The target is a pectinesterase from Triticinae, and the binder is a nanobody of 115 residues. Residues are numbered sequentially along each chain shown, so the nanobody numbers follow no antibody scheme.

Target sequence: MQNTYTIDNNTVPAVAAQVSGDRSAFYNCGFVGVQDTLNDQQGRHYYENCYLEGAVDFIFGHARSIFQGCTLWTCKLPSWKYQGFLTAQGRVLLSEDNGFVFKECTVDGVTPVYLGRGWRFCSTVIFYRTFLSNIIVPQGWDAWNAKGHETSLTMLESECTGPGSNRTGRVPWSRVASGTEVARFTDINYVSSDGWLGAQPH

Starting nanobody sequence: EVQLVESGGGLVQTGDSLRLSCAASGSETDFYFMAWFRQAPGKQRELVARVVLSDETGYADFAKVRFTISRDTAKQTVYLQMSSLRPEDTAVYYCAVLEDMMFYWGQGTQVTVSS

A model of the two together, with the target as the first chain:
């Protein structure tokens, strides 16, 4: 699937892909858009060695997903927007176990971005062993719809590298987590506890 | 069938320049996304630079100063001008296009930079 990507028109937010099926895996794929590039809507998903590009909430949804070894590229921000955001994860309740885990990824690009913003009160996004270039804004995270409820957000950075991993200026409610603390999210069983991933061709 | 043919690699000395080119064919429409990746021995393949149909370019951090990507859409060809080469730039360089969410890769061209 190829989105319409026009710079000279009013940039229309476009979904490059919507993934609603449980037990979905993508290897060596590319998802290119500007806003809402990947609707990681629901289910357990695994993305390996994929290229993802956008400027505003370009990975969003309610899925339980691991992104392994992916490149997250921030493209030129549309003229009608003022801020870029990598993610908008939609976990609503603490009893849910959905979230986005970026493991051994590279984040770079041309637009300064937040790592994520709180679409819902319990939004869950973890960057683990990920290179963060200097395009990560110092605040790192935006509470958005969870403003005043930041303690319910799970917005973690663990063992990240690069100039964008500098925590000077980070919002006080975000934190660095140890590898042990995030281990249940970074384990493949977070998305594949029933072994479905090993049973699929790839 | 999408096909990609890279050329321009070789053995050079530190400080030299090289220009890689890659001709793409096999699509009825222009390729929206064209890119160069590289893979050094023992390392994962990594993005070097990409260009889209609007001619918007993007570069990995290590390439931002020294490398320039460009495309000739009429020829469906993408170029990588590499300057001030260093031994750490030694790698196989792969041309890539994206069609229907799938990457298509060339066979790669070796760039070797001696000290």
């Amino acid at each position: 699937m190829q989105n319409t990507y026009t710079i000279d028109n009013n940039t229309v937010p476009a979904v490059a892909a919507q993934v609603s099926g449980d037990r979905s895996a993508f290897y060596n794929c590319g998802f290119v858009g500007v806003q809402d590039t990947l609707n990681d809507q629901q289910g357990r998903h695994y993305y390996e060695n994929c290229y993802l590009e956008g400027a505003v909430d370009f990975i969003f949804g309610h899925a339980r997903s691991i992104f392994q070894g992916c490149t997250l590229w921030t493209c030129k921000l549309p003229s009608w927007k003022y801020q870029g955001f990598l993610t908008a994860q939609g976990r609503v309740l603490l009893s849910e176990d959905n979230g986005f885990v970026f493991k051994e990824c590279t984040v770079d690009g041309v637009t300064p971005v937040y790592l994520g913003r709180g679409w819902r009160f319990c939004s869950t996004v973890i960057f683990y062993r990920t290179f963060l270039s200097n395009i990560i804004v110092p605040q790192g995270w935006d509470a958005w719809n969870a403003k005043g409820h930041e303690t319910s957000l799970t917005m973690l950075e663990s063992e990240c590298t690069g100039p964008g991993s500098n925590r000077t200026g980070r919002v006080p409610w975000s934190r660095v987590a140890s590898g042990t603390e995030v281990a249940r999210f970074t384990d493949i069983n977070y998305v594949s506890s029933d072994g479905w991933l090993g049973a699929q061709p790839h | 069938e999408v096909q990609l043919v890279e050329s321009g690699g070789g053995l050079v000395q530190t400080g030299d320049s090289l220009r890689l080119s890659c001709a793409a064919s096999g699509s009825e429409t222009d390729f929206y996304f064209m890119a160069w990746f590289r893979q050094a021995p023992g390392k994962q393949r990594e993005l070097v630079a990409r260009v889209v149909l609007s001619d918007e370019t993007g570069y990995a951090d290590f390439a931002k100063v020294r490398f320039t990507i460009s495309r000739d859409t009429a020829k469906q060809t993408v170029y990588l001008q590499m300057s001030s080469l260093r031994p750490e730039d030694t790698a196989v360089y792969y041309c890539a296009v994206l069609e229907d969410m799938m990457f298509y890769w060339g066979q790669g061209t070796q760039v070797t930079v001696s000290s």

All structures here, and every gain, loss or tie in binding, are computational estimates rather than measurements.

### Round 1: M102V

True or false: the M102V variant binds the target less tightly than the starting design does.

Prediction: False; it is predicted to bind more tightly. Position 102 lies in CDR3, and neither the old Met102 nor the new Val102 makes a steady contact with the target. The recorded change is next door, where the binder's Phe103 now also packs against target Gly30. The shorter side chain may let its neighbor settle better, but the contacts offer only that indirect hint. Val102 is carried forward.

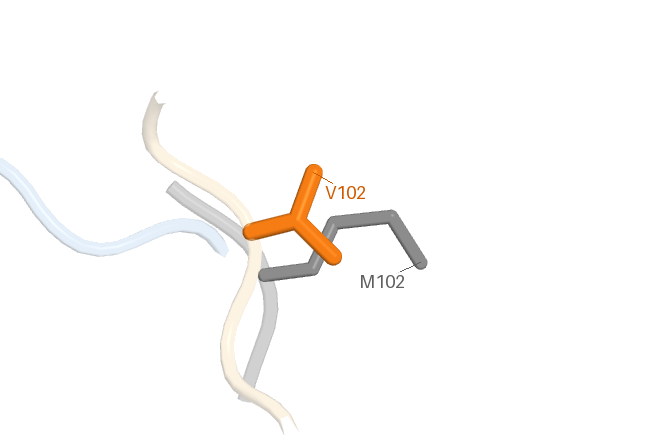
Close-up of M102V, with the old side chain in gray and the new one in orange; no target residue, which would be blue, is close enough to be drawn. The close-ups each come from a single predicted structure, whose polar contacts are dashed; the text goes by what most predictions agree on, which may be fewer bonds.

### Round 2: R50Y

Does R50Y improve binding, or is it a liability?

Prediction: It's a serious liability; predicted binding falls far below that of the best design so far. Arg50, in CDR2, forms a salt bridge with target Glu53. With Tyr50 in its place, the model no longer finds a placement it can trust, so no new contacts can be read. The likely reason is charge: tyrosine is large and aromatic, but it has no positive charge to pair with the acid. Arg50 stays.

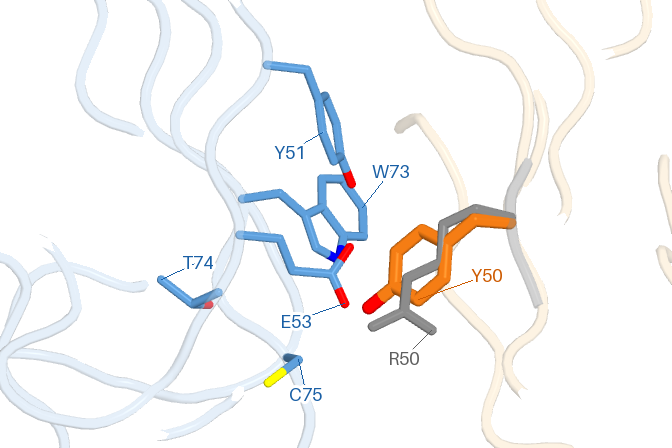
Close-up of R50Y, with the variant laid onto the earlier design's pose and target Tyr51, Glu53, Trp73, Thr74 and Cys75 drawn.

### Round 3: V52L

I only have budget for variants that improve binding. Does V52L qualify?

Prediction: It qualifies; predicted binding goes up. Val52, in CDR2, makes only marginal contact with target Glu53. Leu52 is still a light touch, but it reaches target Val12 as well. Elsewhere, binder Glu56 stops packing on target Lys76 and Leu98 stops packing on target Val32, while binder Asp61 no longer sits close to the like-charged target Asp108. The longer nonpolar side chain plausibly helps through its added contact with Val12, though such a light touch may not be the whole story. Leu52 is carried forward.

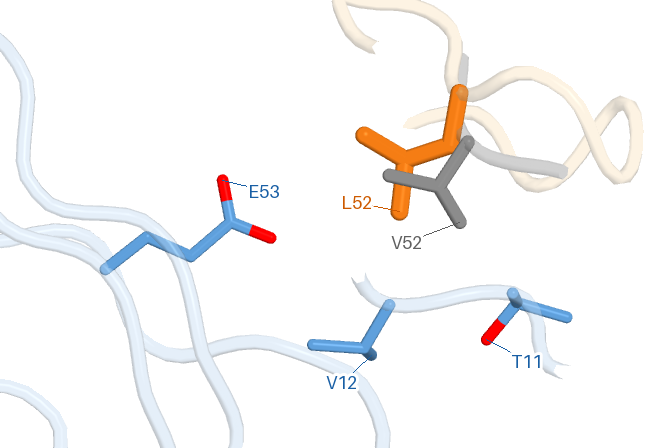
Close-up of V52L, with target Thr11, Val12 and Glu53 drawn.

### Round 4: L52D

True or false: the L52D variant binds the target less tightly than the best design so far does.

Prediction: True; it is predicted to bind far less tightly. Leu52 has light contacts with target Val12 and Glu53, and Asp52 keeps no steady contact with either. The whole pose shifts: binder Phe37 gains packing on target Tyr51, but binder Tyr32 loses its packing on target Pro13. An acidic side chain is a poor match for a spot beside a nonpolar valine and a glutamate of the same charge, which probably accounts for much of the drop. Leu52 stays.

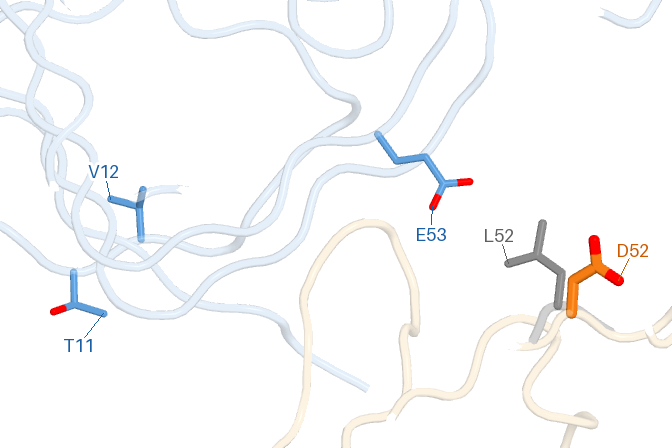
Close-up of L52D, with target Thr11, Val12 and Glu53 drawn.

### Round 5: F103L

Does F103L improve binding, or is it a liability?

Prediction: It improves predicted binding. Phe103, in CDR3, packs on target Cys29, Gly30 and Tyr51. Leu103 keeps Cys29 and Tyr51, gives up Gly30 and adds Asn28, where it also forms a hydrogen bond between its own backbone and the target's. The pose shifts too, and the side chain of binder Gln44 gains a hydrogen bond to the backbone of target Glu104. A smaller side chain that is still nonpolar seems to suit this spot, perhaps because it permits the new arrangement. Leu103 is carried forward.

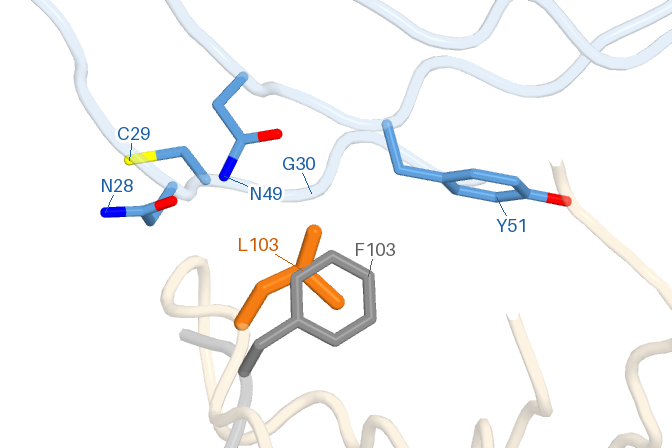
Close-up of F103L, with target Asn28, Cys29, Gly30, Asn49 and Tyr51 drawn.

### Round 6: G58A + D100E

I only have budget for variants that improve binding. Does G58A + D100E qualify?

Prediction: It qualifies; predicted binding goes up. Gly58, in CDR2, merely grazes target Trp73, whereas Ala58 packs against it, and the nearby binder residue Ala60 joins in. In CDR3, Asp100 has no steady contact, and Glu100 manages only a slight one with target Val15. The added methyl group on a broad aromatic surface is the more visible change, but the two substitutions arrive together, so the gain cannot be assigned to either. Ala58 and Glu100 are both carried forward.

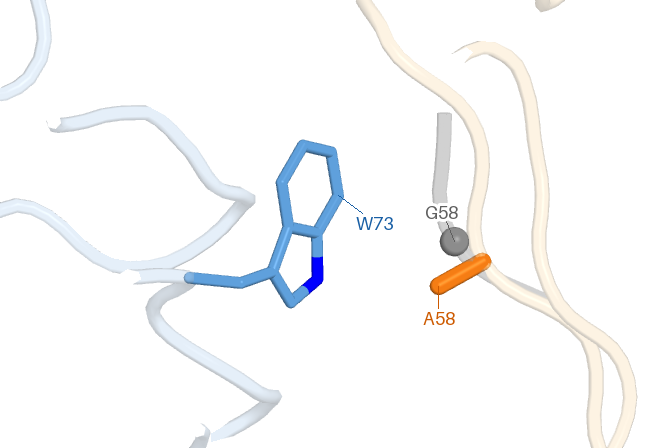
Close-up of G58A, with target Trp73 drawn.

### Round 7: Y59W + L98W + E100Y + L103F

True or false: the Y59W + L98W + E100Y + L103F variant binds the target less tightly than the best design so far does.

Prediction: True; it is predicted to bind far less tightly. Before the change, Tyr59 in CDR2 lightly touches target Trp73 and Val110. In CDR3, Leu98 packs on target Gly30, Glu100 brushes target Val15, and Leu103 packs on target Cys29 while sharing a backbone hydrogen bond with target Asn28. Afterward the model has no reliable placement for the nanobody. Four aromatic side chains at once may be too much bulk for this surface, but nothing here shows which one does the damage. All four substitutions are dropped.

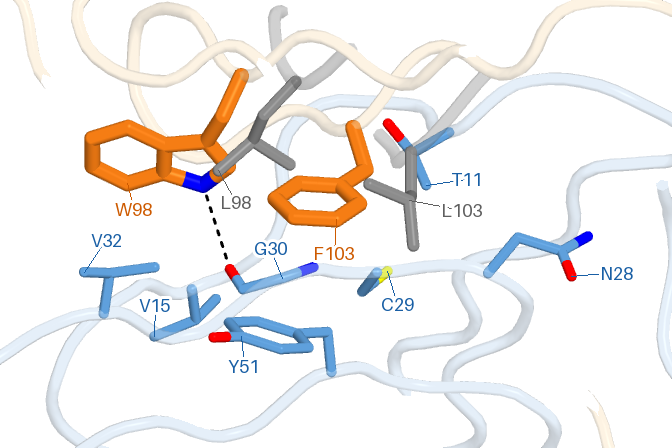
Close-up of L103F and L98W, with target Thr11, Val15, Asn28, Cys29, Gly30, Val32 and Tyr51 drawn.

### Round 8: R50N + V102G

Does R50N + V102G improve binding, or is it a liability?

Prediction: It's a severe liability; predicted binding drops a long way. Arg50 holds its salt bridge with target Glu53, and Val102 makes a faint contact with target Asn28. With Asn50 and Gly102, the predicted placement becomes unreliable. Asparagine is polar but uncharged, so it cannot replace the salt bridge, which is the likeliest source of trouble. The share due to Gly102 remains unknown. Arg50 and Val102 both stay.

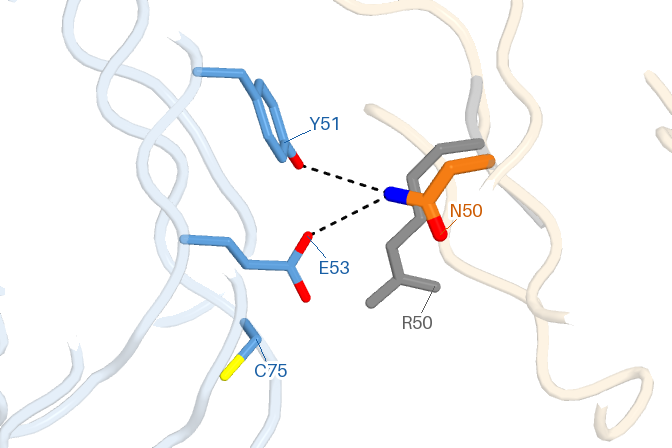
Close-up of R50N, with target Tyr51, Glu53 and Cys75 drawn.

### Round 9: Y32D

I only have budget for variants that improve binding. Does Y32D qualify?

Prediction: It doesn't; predicted binding is flat. Tyr32, in CDR1, packs on target Pro13 and Val32. Asp32 has no steady contact, and the neighboring binder residue Phe33 also lets go of Val32. Losing that much packing without a penalty suggests that these contacts contribute little overall, although the contacts themselves do not say what makes up for them. The best design so far keeps Tyr32.

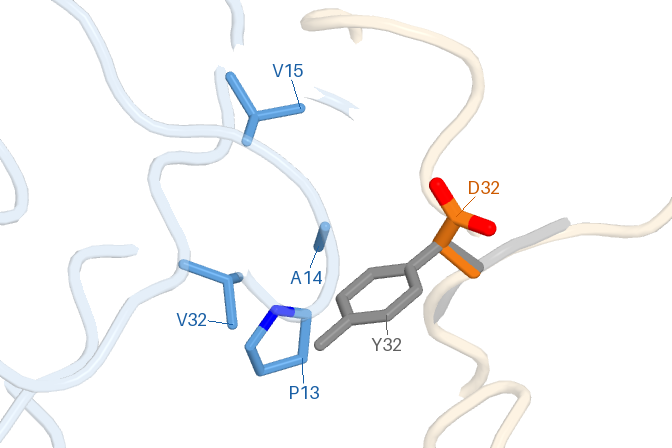
Close-up of Y32D, with target Pro13, Ala14, Val15 and Val32 drawn.

### Round 10: R50N + Y59N

True or false: the R50N + Y59N variant binds the target less tightly than the best design so far does.

Prediction: True; it is predicted to bind far less tightly. Arg50 again starts with its salt bridge to target Glu53, and Tyr59 with light contacts to target Trp73 and Val110. Once both are asparagine, the model cannot place the nanobody with confidence. The lost positive charge at position 50 is a reasonable suspect, but the pair does not separate it from the change at 59. Neither substitution is kept.

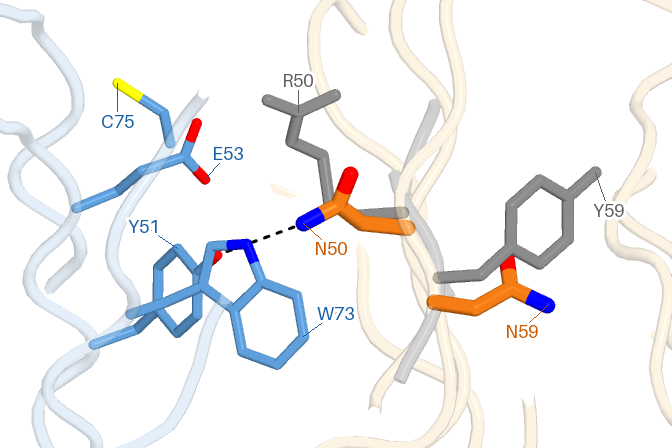
Close-up of R50N and Y59N, with target Tyr51, Glu53, Trp73 and Cys75 drawn.

### Round 11: L98I

Does L98I improve binding, or is it a liability?

Prediction: Neither; it is predicted to be neutral. Leu98, in CDR3, packs on target Gly30, and Ile98 does the same. The two side chains are equally nonpolar and nearly the same size, so an even result is unsurprising. Leu98 stays in the best design so far.

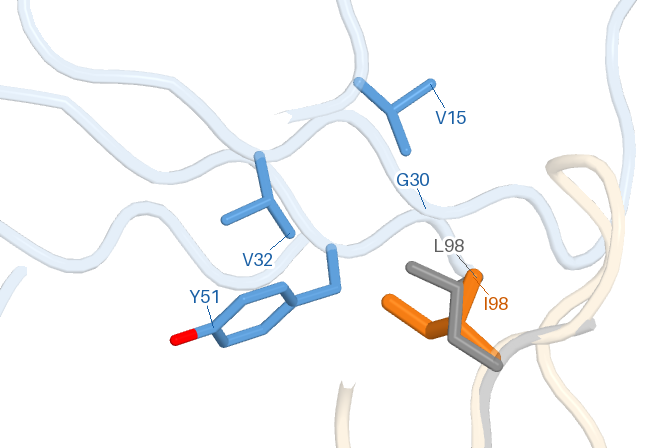
Close-up of L98I, with target Val15, Gly30, Val32 and Tyr51 drawn.

### Round 12: Y32D + F33L + E100R + M101G

I only have budget for variants that improve binding. Does Y32D + F33L + E100R + M101G qualify?

Prediction: It qualifies; predicted binding goes up. On paper, contacts are mostly lost. Asp32 gives up Tyr32's packing on target Pro13 and Val32. Leu33 keeps Phe33's packing on target Tyr51 but not on Val32. Arg100 has no steady contact, where Glu100 had a faint one with target Val15. Gly101 loses Met101's packing on target Tyr5, Phe26 and Phe31, yet keeps the backbone hydrogen bond with target Gly30. These contacts do not explain the gain. Y32D alone was neutral in Round 9, so the benefit probably lies in the other three or in the combination. All four are carried forward.

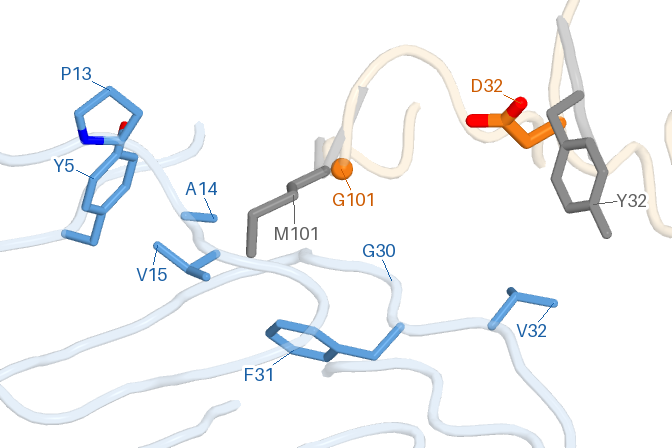
Close-up of M101G and Y32D, with target Tyr5, Pro13, Ala14, Val15, Gly30, Phe31 and Val32 drawn.

### Round 13: E56Q

True or false: the E56Q variant binds the target less tightly than the best design so far does.

Prediction: False; predicted binding is roughly equal. Glu56, in CDR2, has only a passing contact with target Lys76, and Gln56 has no steady one. Glutamine removes a negative charge that could attract the lysine, but with so slight a contact there was probably little to lose. Glu56 stays.

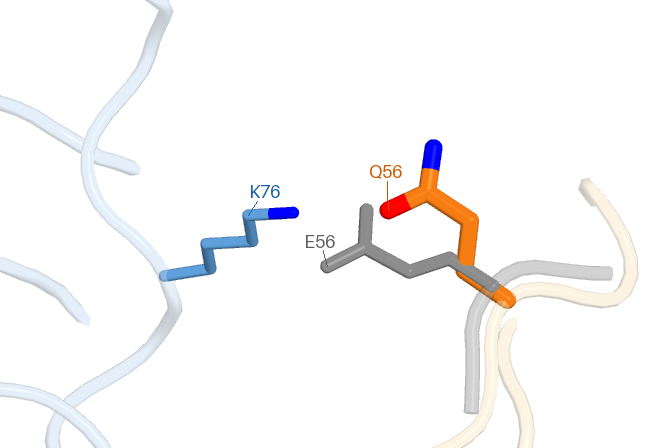
Close-up of E56Q, with target Lys76 drawn.

### Round 14: R50K + L103Q

Does R50K + L103Q improve binding, or is it a liability?

Prediction: It's a major liability; predicted binding falls sharply. Arg50 has its salt bridge with target Glu53. Leu103 packs on target Asn28, Cys29 and Tyr51 and shares a backbone hydrogen bond with Asn28. With Lys50 and Gln103, no trustworthy placement emerges. Lysine keeps the positive charge, so loss of charge cannot be the reason here. Gln103 puts a polar group where a nonpolar one packed, which may hurt, but the pair leaves the blame unsettled. Arg50 and Leu103 stay.

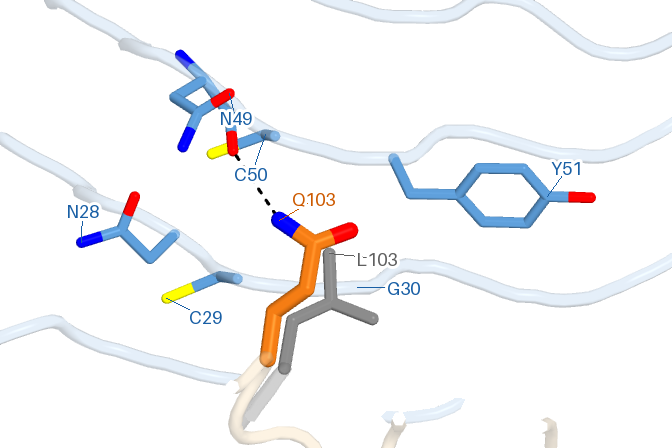
Close-up of L103Q, with target Asn28, Cys29, Gly30, Asn49, Cys50 and Tyr51 drawn.

### Round 15: R50M

I only have budget for variants that improve binding. Does R50M qualify?

Prediction: It doesn't; predicted binding goes down, and by a large margin. This substitution stands alone, so the drop belongs to position 50. Arg50's salt bridge with target Glu53 has no counterpart in Met50, and the model loses its confident placement. Methionine is long and flexible but uncharged, which suggests that length without charge is not enough. Arg50 stays.

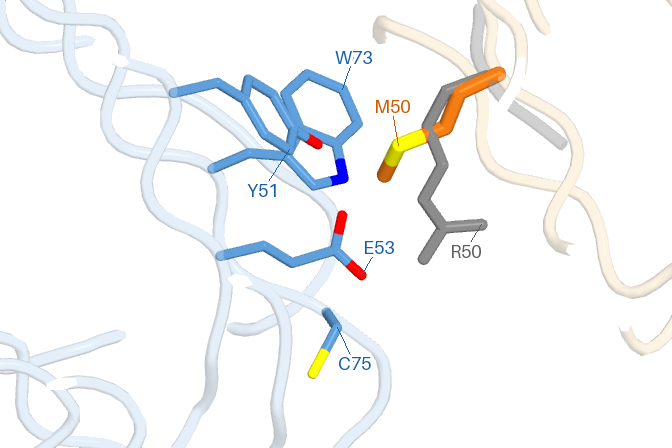
Close-up of R50M, with the variant laid onto the earlier design's pose and target Tyr51, Glu53, Trp73 and Cys75 drawn.

### Round 16: Y59V

True or false: the Y59V variant binds the target less tightly than the best design so far does.

Prediction: False; predicted binding is roughly equal. Tyr59 lightly touches target Trp73 and Val110, while Val59 keeps only the light contact with Trp73. Binder Leu47, in the framework, gains packing on target Tyr51. Because Tyr59's contacts were slight to begin with, trimming the side chain plausibly costs little. Tyr59 stays.

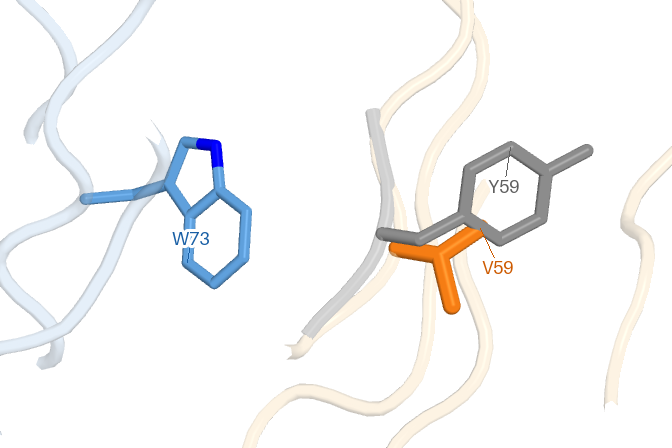
Close-up of Y59V, with target Trp73 drawn.

### Round 17: L98I

Does L98I improve binding, or is it a liability, now that it is tried on the design carrying the Round 12 substitutions?

Prediction: Neither; it is again predicted to be neutral. Leu98 packs on target Gly30. Ile98 packs there and on target Tyr51, which binder Leu47 now reaches as well. The extra contacts bring no predicted gain, and the close similarity of the two side chains fits that result. Leu98 stays.

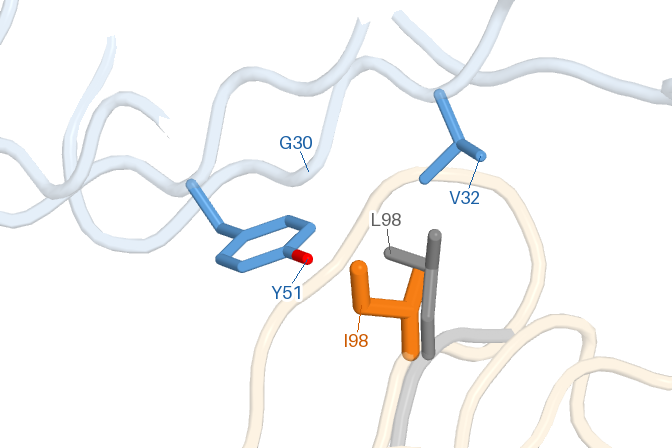
Close-up of L98I, with target Gly30, Val32 and Tyr51 drawn.

### The final design

The best design overall is the one reached in Round 12. It differs from the start by Y32D, F33L, V52L, G58A, D100R, M101G, M102V and F103L, and it is predicted to bind far better than the start, with a confident interface.

Final nanobody sequence: EVQLVESGGGLVQTGDSLRLSCAASGSETDFDLMAWFRQAPGKQRELVARVLLSDETAYADFAKVRFTISRDTAKQTVYLQMSSLRPEDTAVYYCAVLERGVLYWGQGTQVTVSS

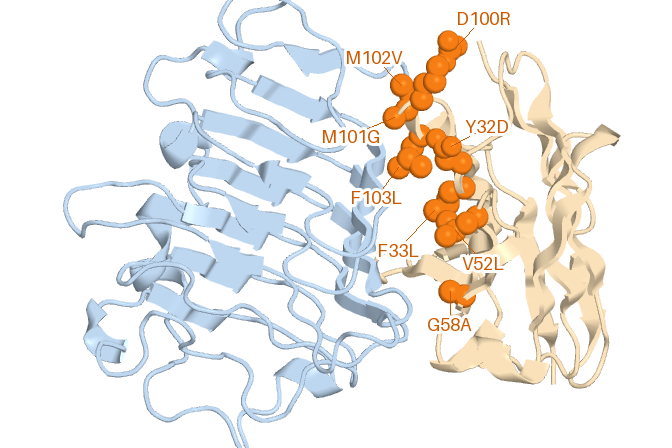
The whole final complex, with the target in pale blue, the binder in pale orange, and the side chains that differ from the start as orange spheres.

### What this target wants from a binder

The predictions favor arginine at binder position 50, facing target Glu53. Tyrosine and methionine each fail there alone; asparagine and lysine fail only in company, so their own effects are less certain. Even so, nothing tried in place of Arg50 holds up.

Around that charge pair, the predictions favor modest nonpolar side chains. Position 52 does better with leucine than valine, and aspartate there is strongly disfavored. Position 103 prefers leucine to phenylalanine, while glutamine is doubtful because it was tried only alongside R50K. Position 98 accepts leucine or isoleucine equally. Alanine at 58 packs on target Trp73, as does Leu47, though alanine's benefit is not separated from that of D100E.

Backbone contacts matter as well: residue 101 keeps its hydrogen bond with target Gly30 even as glycine, and Leu103 makes one with target Asn28. Positions 32, 56 and 59 look forgiving, since Y32D, E56Q and Y59V are each neutral alone.

What to avoid, on these predictions, is giving up Arg50, placing an acid at position 52, or adding several large aromatics at once.